# Fitting an antibody to the surface of MshK

How can a binder grip a surface where charged side chains lie beside small nonpolar ones? Covering the nonpolar patches is favorable, but charges and backbone groups that lose their water need new partners. This is the problem posed by a site on the MSHA biogenesis protein MshK from Comamonadaceae. All structures and binding outcomes here come from computation, not measurement.

Target sequence: MALAFGSTLVTQGASAQVTEPQRIPPISAKAQRGVLRVLAPPEVLMDGQPARLAPGARIRDRNNLMVVSGALLGQELVVRYTRDPLGLVHEVWILRASEAAAGMPPQPAPTPY

Starting antibody Fv: VH: QVQLLESGAVLARPGTSVKISCKASGFTSTYGDDHWVKQRPGQGLEWIGGNYPYIGKTMYDPKFQGRVTITADTSTSTVFMELSSLRSEDTAVYYCARSQNLLHPYWGQGTLVTVSS VL: DIQMTQSPSSLSASVGDRVTITCKASQDINDSLSWYQQKPEKAPKSLIYYAALLADGVPSRFSGSGSGTDYTLTISSLQPEDFATYYCLQSSSYPWTFGGGTKVEIK

Here is the predicted structure of the unmutated complex.
């Protein structure tokens, strides 16, 4: 059985299955699931806990386009994200509802400190 | 377990004010939003405003701006809504709601405010 | 203000039926859409948030879908306890606005 990765177009007459557009580039396999709220950049909440965005943090919207953190003030966003070696939030992908409802890939083990 | 407990029903005269409370218990996050929602008898739900203590802001629907004040006392985990210059159309049930971890809200039982002359 | 058009305003259904309720927003609300259930003289209960995520304790027969301006709540097999009024809420921009509600009644 072939597994389809990313966006798959369903041709007529073959299958009724609908797939979402694939992100290019894909969400990092290391990215964790979270709920983000931007307070006053670089200050944010991640899962209701204080966190900070790294300098040069990259935030991608539902279409994988870059957005500035100031445009997201006060919104409650379901995301995938990474942290840099200092523990700052480094990369963020704002999930579509369909992405959030689908299961997550396995997360890497926590980094010991 | 999470609970929001609102203050008791109020009978008020037009032109006066009412202040209702909503006490939260069982919430684990200190970074929650509080909201107030109005429902007139037989009618739908209407958002009045929200208190966002982590950014020090309160937002109101313009229809209520100037007559509604939402405040909070974090030491008692209580949020308040004061509605002034009461009119007959203010007769309604008033619900508080609080989100935990920024997701979906939990609701209070509602406070009936009756405005009669 | 974002207008939320909820339809139908009421429907009659039998236990076991598949029920769908729609909300259309006057502009893109970016999945910032939640669904609530309310029974007479009771507080609303959260069902769905972020368009598709089930709230705690909500049975799996409830599901949410949609994107952009068009959102749907589905009850796959209606149960006796599901006869209630359902509301959508957009939380994309202030002021937050509810749909007009859908009353689901016994046929």
């Amino acid at each position: 059985m072939a597994l389809a990765f990313g966006s798959t177009l369903v041709t007529q007459g073959a299958s009724a299955q609908v797939t979402e557009p694939q992100r290019i580039p894909p969400i990092s396999a290391k990215a964790q699931r979270g709920v983000l709220r931007v307070l006053a950049p670089p200050e944010v909440l991640m899962d209701g806990q204080p966190a900070r965005l790294a300098p040069g943090a990259r935030i991608r919207d539902r279409n994988n386009l870059m957005v500035v953190s100031g445009a997201l003030l006060g919104q409650e966003l379901v995301v995938r994200y990474t942290r840099d070696p200092l523990g700052l939030v480094h990369e963020v992908w704002i999930l579509r509802a369909s992405e959030a409802a689908a299961g997550m890939p396995p997360q890497p083990a926590p980094t010991p400190y | 377990q999470v609970q929001l407990l609102e203050s008791g029903a109020v009978l008020a005269r037009p032109g006066t004010s009412v202040k209702i409370s909503c006490k939260a218990s069982g919430f684990t996050s200190t970074y929650g939003d509080d909201h107030w929602v109005k429902q007139r008898p037989g009618q739908g739900l209407e958002w009045i405003g929200g208190n966002y203590p982590y950014i020090g802001k309160t937002m109101y629907d313009p229809k209520f701006q100037g007559r509604v004040t939402i405040t909070a006392d974090t030491s008692t985990s209580t949020v308040f809504m004061e509605l002034s210059s009461l009119r007959s159309e203010d007769t309604a049930v008033y619900y508080c709601a609080r989100s935990q971890n920024l997701l979906h809200p939990y609701w209070g039982q509602g406070t009936l405010v009756t405005v009669s002359s | 203000d974002i207008q939320m058009t909820q339809s139908p305003s009421s429907l009659s259904a039998s236990v076991g039926d598949r029920v769908t309720i729609t909300c259309k927003a006057s502009q893109d609300i970016n999945d910032s859409l939640s669904w609530y259930q309310q029974k007479p003289e009771k507080a609303p209960k959260s069902l769905i948030y972020y368009a598709a995520l089930l709230a705690d304790g909500v049975p799996s027969r409830f599901s949410g879908s949609g994107s952009g301006t068009d959102y749907t709540l589905t009850i796959s097999s209606l149960q006796p306890e599901d006869f209630a009024t359902y509301y959508c809420l957009q939380s994309s921009s202030y002021p937050w606005t509810f749909g007009g509600g859908t009353k689901v009644e016994i046929k």

Binder residues are marked heavy or light, and unmarked residues belong to the target. Numbering is sequential along each chain, without an antibody numbering scheme. Each round edits the parent sequence, meaning the best design so far, and is judged against it.

## The heavy-chain loops around R37

Round 1. Are heavy S29D, heavy D33S and heavy Y54P together an upgrade for binding?

Prediction: No, they are a downgrade. Heavy D33 trades its salt bridge with R37 for a serine hydrogen bond. Heavy Y54 hydrogen-bonds to R37 and rests against R37 and L39, whereas proline only grazes L39. Heavy position 29 loses a faint contact with G48. Weaker engagement of R37 is a plausible cause, though no edit is tested alone.

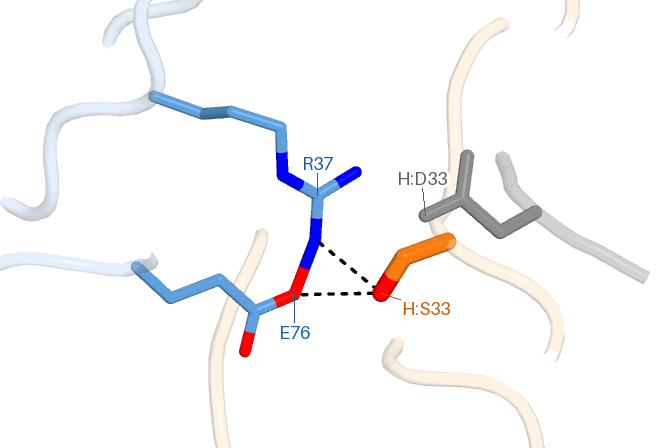
Heavy D33S is shown with R37 and E76, with the old side chain gray, the new one orange and target residues blue. The close-ups each come from a single predicted structure, whose polar contacts are dashed; some don't hold up in repeat predictions, and the text doesn't count them.

Round 2. What binding outcome is expected from heavy Y54K?

Prediction: Binding is likely impaired. Lysine lies against P50, giving up the tyrosine's contacts with R37 and L39. The binder shifts, and heavy Y31 leaves L45 and P50. In this setting, the ring and hydroxyl seem to suit R37 better than a flexible chain of like charge.

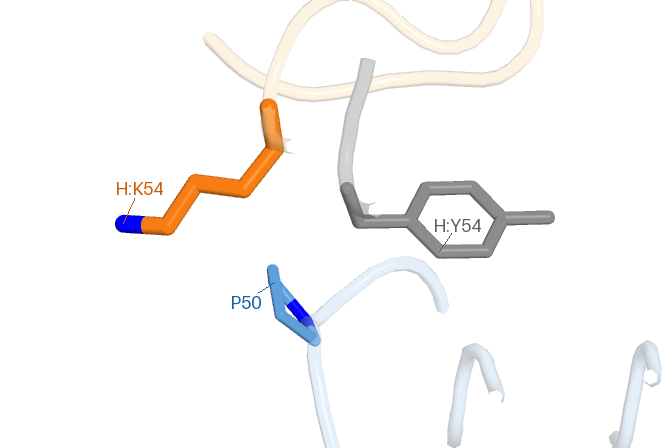
Heavy Y54K is shown with P50, the old binder superimposed on the new pose.

Round 3. Is heavy Y54L good or bad news for binding?

Prediction: Bad news, as modelled binding suffers. Leucine settles against L45 instead of R37 and L39, and its side chain cannot hydrogen-bond. Heavy Y31 also loses P50. Nonpolar bulk alone apparently cannot replace tyrosine here, and the starting design remains the parent sequence.

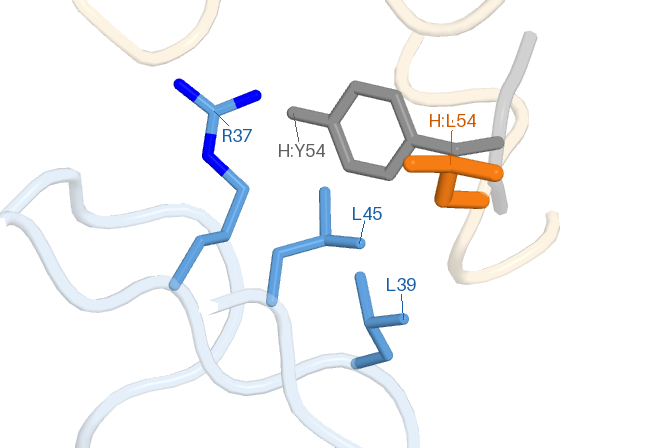
Heavy Y54L is shown with R37, L39 and L45.

## Both chains around V35, E76 and R62

Round 4. If the binder carried light S32Y, would binding get stronger?

Prediction: Yes, it is expected to strengthen. Serine at this CDR-L1 position has no lasting target contact, while tyrosine hydrogen-bonds to the backbone of E76. Its longer reach probably brings a hydroxyl to a partner that serine misses. The binder shifts, and heavy Y54 gains contact with L45. The edit is carried forward.

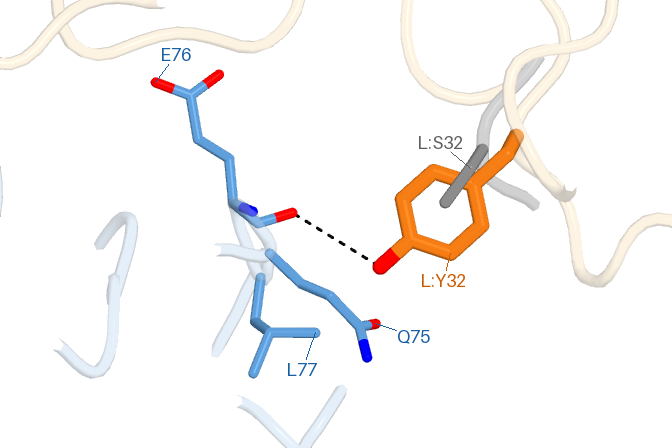
Light S32Y is shown with Q75, E76 and L77.

Round 5. Could heavy N101L give the binder a tighter hold?

Prediction: Yes, the computed hold is tighter. In CDR-H3, asparagine only brushes V35, D47 and G48, while leucine fits against V35 and D47, plausibly covering the nonpolar valine better. As the binder moves, heavy Y31 gains a hydrogen bond to E76 and heavy I55 meets G74, although light D31 loses its salt bridge with R62. This edit also joins the parent sequence.

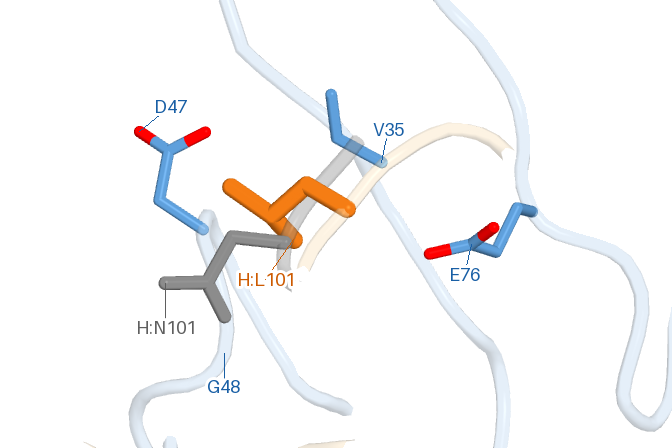
Heavy N101L is shown with V35, D47, G48 and E76.

Round 6. Is heavy S99T an upgrade over the parent sequence?

Prediction: No, it is a downgrade. Neither residue makes steady contact with the target, so direct contacts do not explain the result. The added methyl group may act indirectly: heavy Y31 loses G48 and its hydrogen bond to E76, while heavy Y54 moves from L45 to R37 and L39.

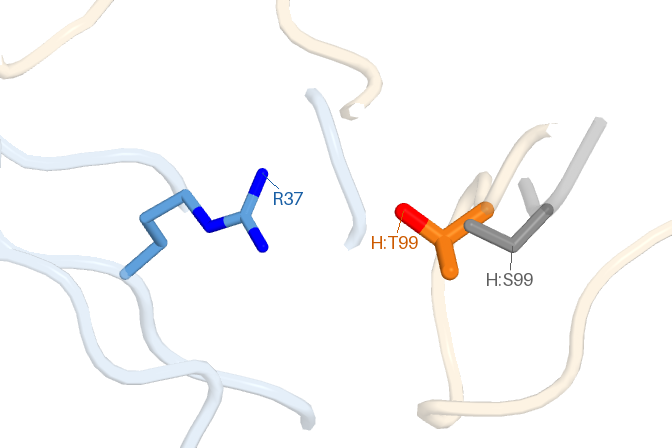
Heavy S99T is shown with R37.

Round 7. What is expected from combining heavy S99T, heavy Q100M and light N30D?

Prediction: Binding is likely impaired. Light D30 keeps the backbone hydrogen bond to R62 and adds packing and a salt bridge there. Heavy M100 loses the glutamine's slight contact with E76, and heavy T99, already unfavorable alone, still has no stable partner on the target. The new charge pair does not rescue the combination, and its own value is unresolved.

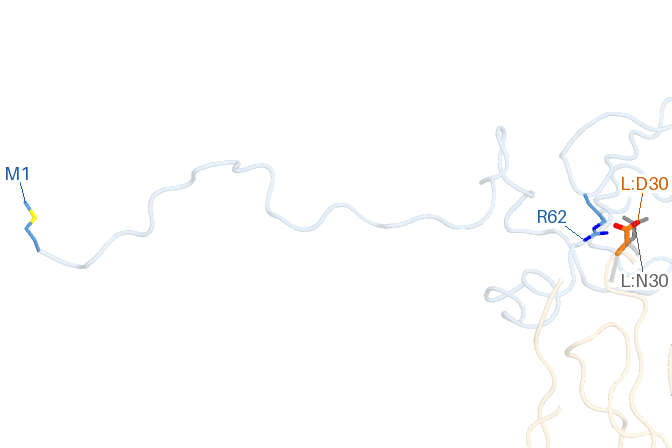
Light N30D is shown with M1 and R62.

Round 8. What kind of news is heavy L101Y for binding?

Prediction: Bad news, since computed binding falls. Tyrosine lies against D47 and G48 but gives up V35. Hydrogen bonds to E76 from heavy Y31 and the heavy L102 backbone also disappear. The larger ring seems to displace the binder where leucine fits.

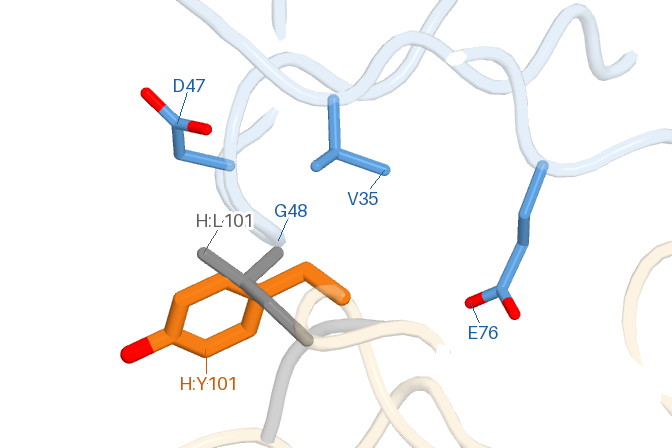
Heavy L101Y is shown with V35, D47, G48 and E76.

Round 9. With light Y32W, would binding get stronger?

Prediction: No, it is expected to weaken greatly. In the parent sequence, this tyrosine hydrogen-bonds to both R62 and the E76 backbone. Tryptophan merely skims E76 and L77, and the heavy chain loses hydrogen bonds to E76 as well. Aromatic character is apparently insufficient without tyrosine's shape and hydroxyl.

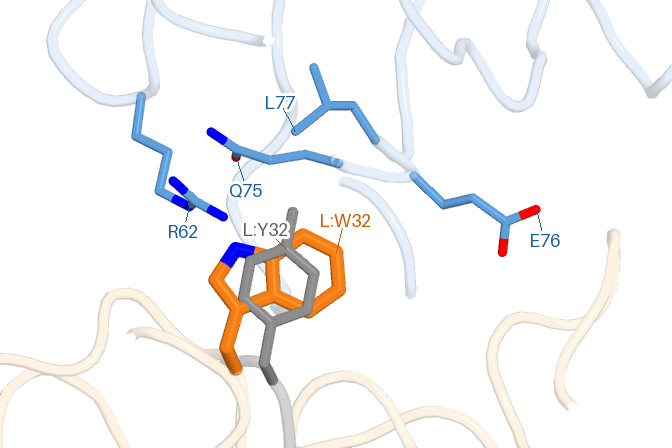
Light Y32W is shown with R62, Q75, E76 and L77.

Round 10. Could light Y50G tighten the hold on the target?

Prediction: No, the modelled hold is far looser. This CDR-L2 tyrosine hydrogen-bonds to R62 and the L95 backbone while covering V78 and A97. Glycine has no side chain for either job, which probably explains the loss. The variant cannot be placed reliably on the target, so its contacts are unknown.

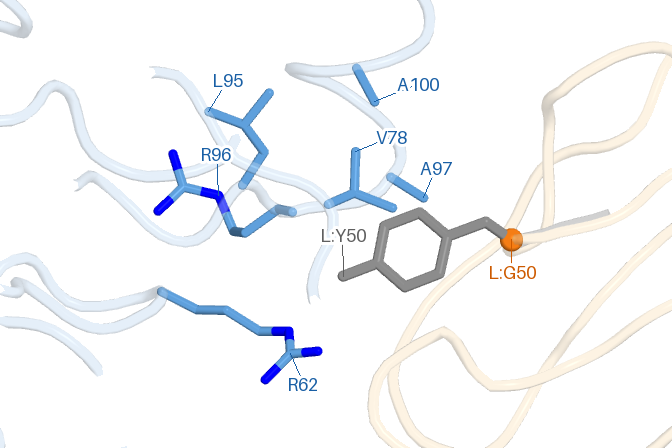
Light Y50G is overlaid on the earlier design's pose, with R62, V78, L95, R96, A97 and A100.

## CDR-H2, CDR-L2 and the loops between them

Round 11. Are heavy Y52L, heavy Y54K and heavy I55L together an upgrade?

Prediction: Yes, they are an upgrade. Heavy L55 keeps isoleucine's contact with G74 and adds packing against R37, which heavy L52 now lightly touches too. Heavy Y54 by this stage rests only on L45, and lysine does the same, perhaps explaining why an edit that hurts in round 2 is tolerated here. No single edit can be credited, and all three are carried forward.

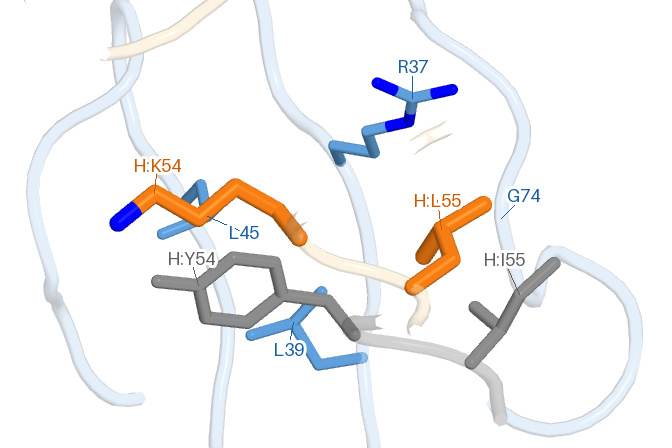
Heavy I55L and heavy Y54K are shown with R37, L39, L45 and G74.

Round 12. How is binding expected to respond to heavy L55F, light N30L and light Y50R together?

Prediction: It is likely to be severely impaired. The replaced residues engage R37 and G74 on the heavy side, and R62, V78, L95, A97 and A100 on the light side. No dependable arrangement emerges for the variant. Arginine near R62 might be repelled, but the three effects cannot be separated.

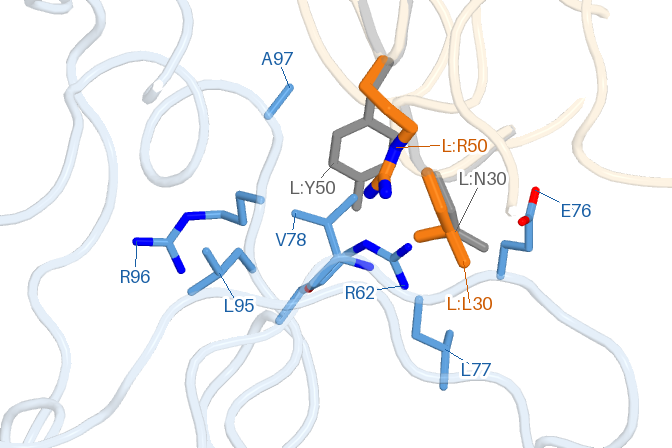
Light Y50R and light N30L are overlaid on the earlier design's pose, with target residues including R62, V78, L95 and A97.

Round 13. Do heavy L102N, light L53V and light D56S bring good or bad news?

Prediction: Very bad news, with a large drop in modelled binding. Heavy L102 sits against V35, E76 and V78, whereas asparagine touches and hydrogen-bonds to E76 alone. Light V53 preserves contact with A100 and A101, and light position 56 has no steady contact either way. Lost packing on the valines is the likeliest cause, though it is not isolated.

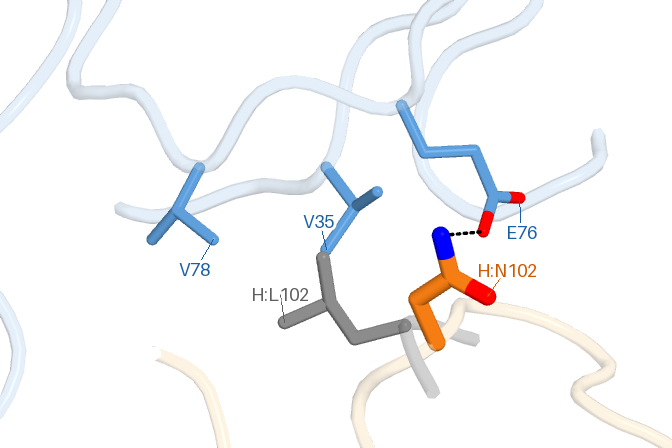
Heavy L102N is shown with V35, E76 and V78.

Round 14. If the binder carried heavy Y31G, would it bind more strongly?

Prediction: No, binding is expected to weaken. This CDR-H1 tyrosine now hydrogen-bonds to R37 and E76 and lies against R37, L45 and G48. Glycine keeps none of these contacts, and the binder shifts. A ring with a polar tip seems well matched to this mixed patch.

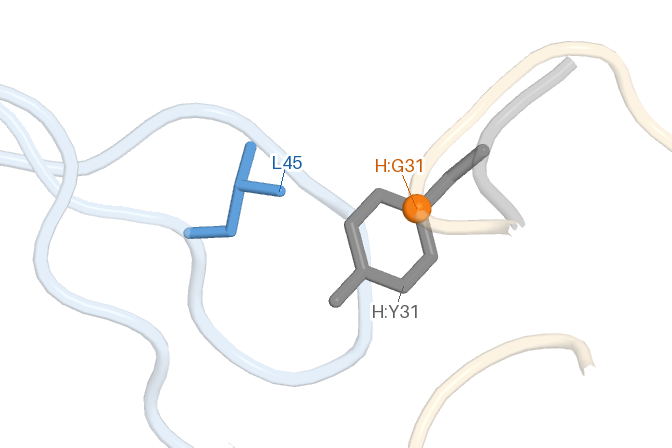
Heavy Y31G is shown with L45, the old binder superimposed on the new pose.

Round 15. Could heavy L55S give a tighter hold?

Prediction: No, the computed hold is much looser. Serine loses leucine's packing against R37 and G74, and heavy Y31 loses its hydrogen bonds to R37 and E76. Leucine may both cover the arginine's hydrocarbon stem and steady the neighboring polar contacts.

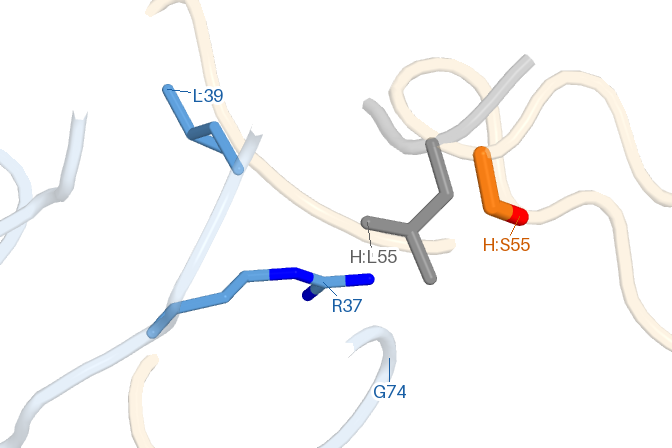
Heavy L55S is shown with R37, L39 and G74.

Round 16. Is heavy L102W an upgrade over the parent sequence?

Prediction: No, it is a steep downgrade. Tryptophan still reaches V35 and V78 and adds G34, but the binder shifts, and this position loses both its packing and its backbone hydrogen bond with E76. Fit appears to matter here as well as nonpolar character.

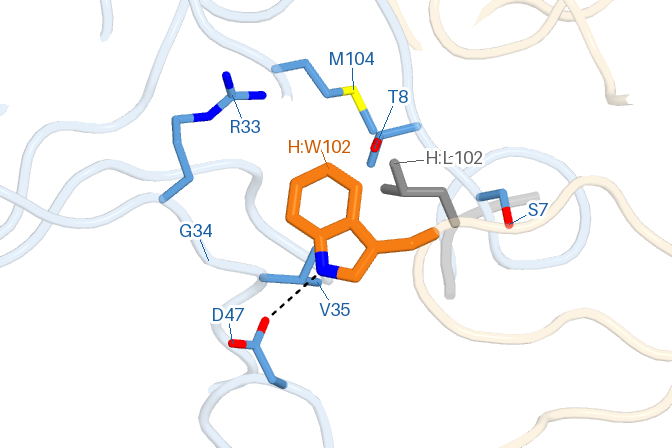
Heavy L102W is shown with target residues including R33, G34, V35 and D47, the old binder superimposed on the new pose.

Round 17. What binding outcome is expected from heavy L55Y?

Prediction: Binding is likely to be greatly impaired. Tyrosine hydrogen-bonds to the backbones of V38 and G74 and rests against L39 and G74, but gives up leucine's contact with R37. Heavy Y31 also loses its bond to R37, as it does with heavy L55S. That shared loss suggests that the fit around R37 outweighs extra hydrogen bonds nearby.

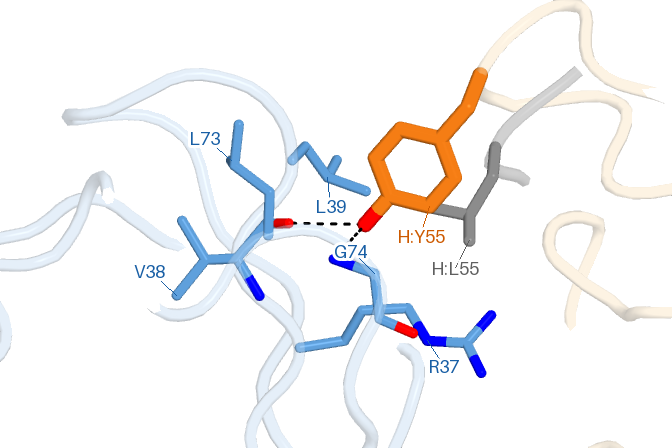
Heavy L55Y is shown with R37, V38, L39, L73 and G74.

## The whole interface

The best design is the one from round 11, predicted to bind far better than the start and with a confidently modelled interface. It carries light S32Y, heavy N101L, heavy Y52L, heavy Y54K and heavy I55L.

Final design: VH: QVQLLESGAVLARPGTSVKISCKASGFTSTYGDDHWVKQRPGQGLEWIGGNLPKLGKTMYDPKFQGRVTITADTSTSTVFMELSSLRSEDTAVYYCARSQLLLHPYWGQGTLVTVSS VL: DIQMTQSPSSLSASVGDRVTITCKASQDINDYLSWYQQKPEKAPKSLIYYAALLADGVPSRFSGSGSGTDYTLTISSLQPEDFATYYCLQSSSYPWTFGGGTKVEIK

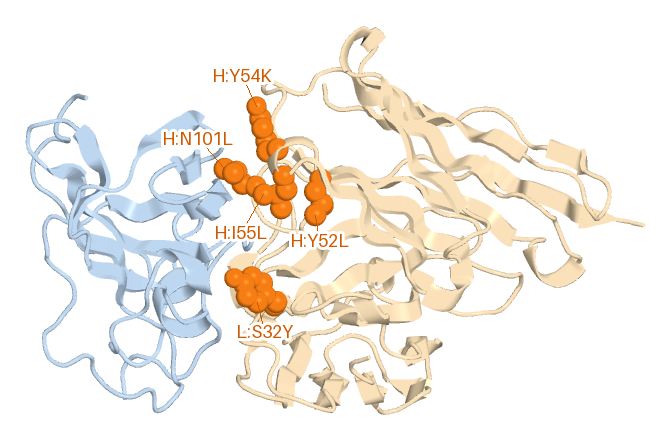
The final complex is shown with the target pale blue, the binder pale orange and side chains that differ from the start as orange spheres.

The predictions favor tyrosine where the target offers hydrogen-bond partners: heavy Y31 at R37 and E76, light Y32 at the E76 backbone, and light Y50 at R62 and the L95 backbone. They favor medium-sized nonpolar side chains for packing: heavy L55 against R37 and G74, heavy L101 against V35 and D47, and heavy L102 across V35, E76 and V78. Heavy D33 supplies a salt bridge to R37, and light L53 covers the helical A100 and A101, although neither is tested alone.

The predictions disfavor enlarging those three heavy-chain leucines into aromatics, shrinking heavy L55 to serine, reducing heavy Y31 or light Y50 to glycine, and replacing light Y32 with tryptophan. Even a small change away from direct contact, such as heavy S99T, can be costly. Above all, they favor adding contacts in ways that preserve the fit around R37 and E76.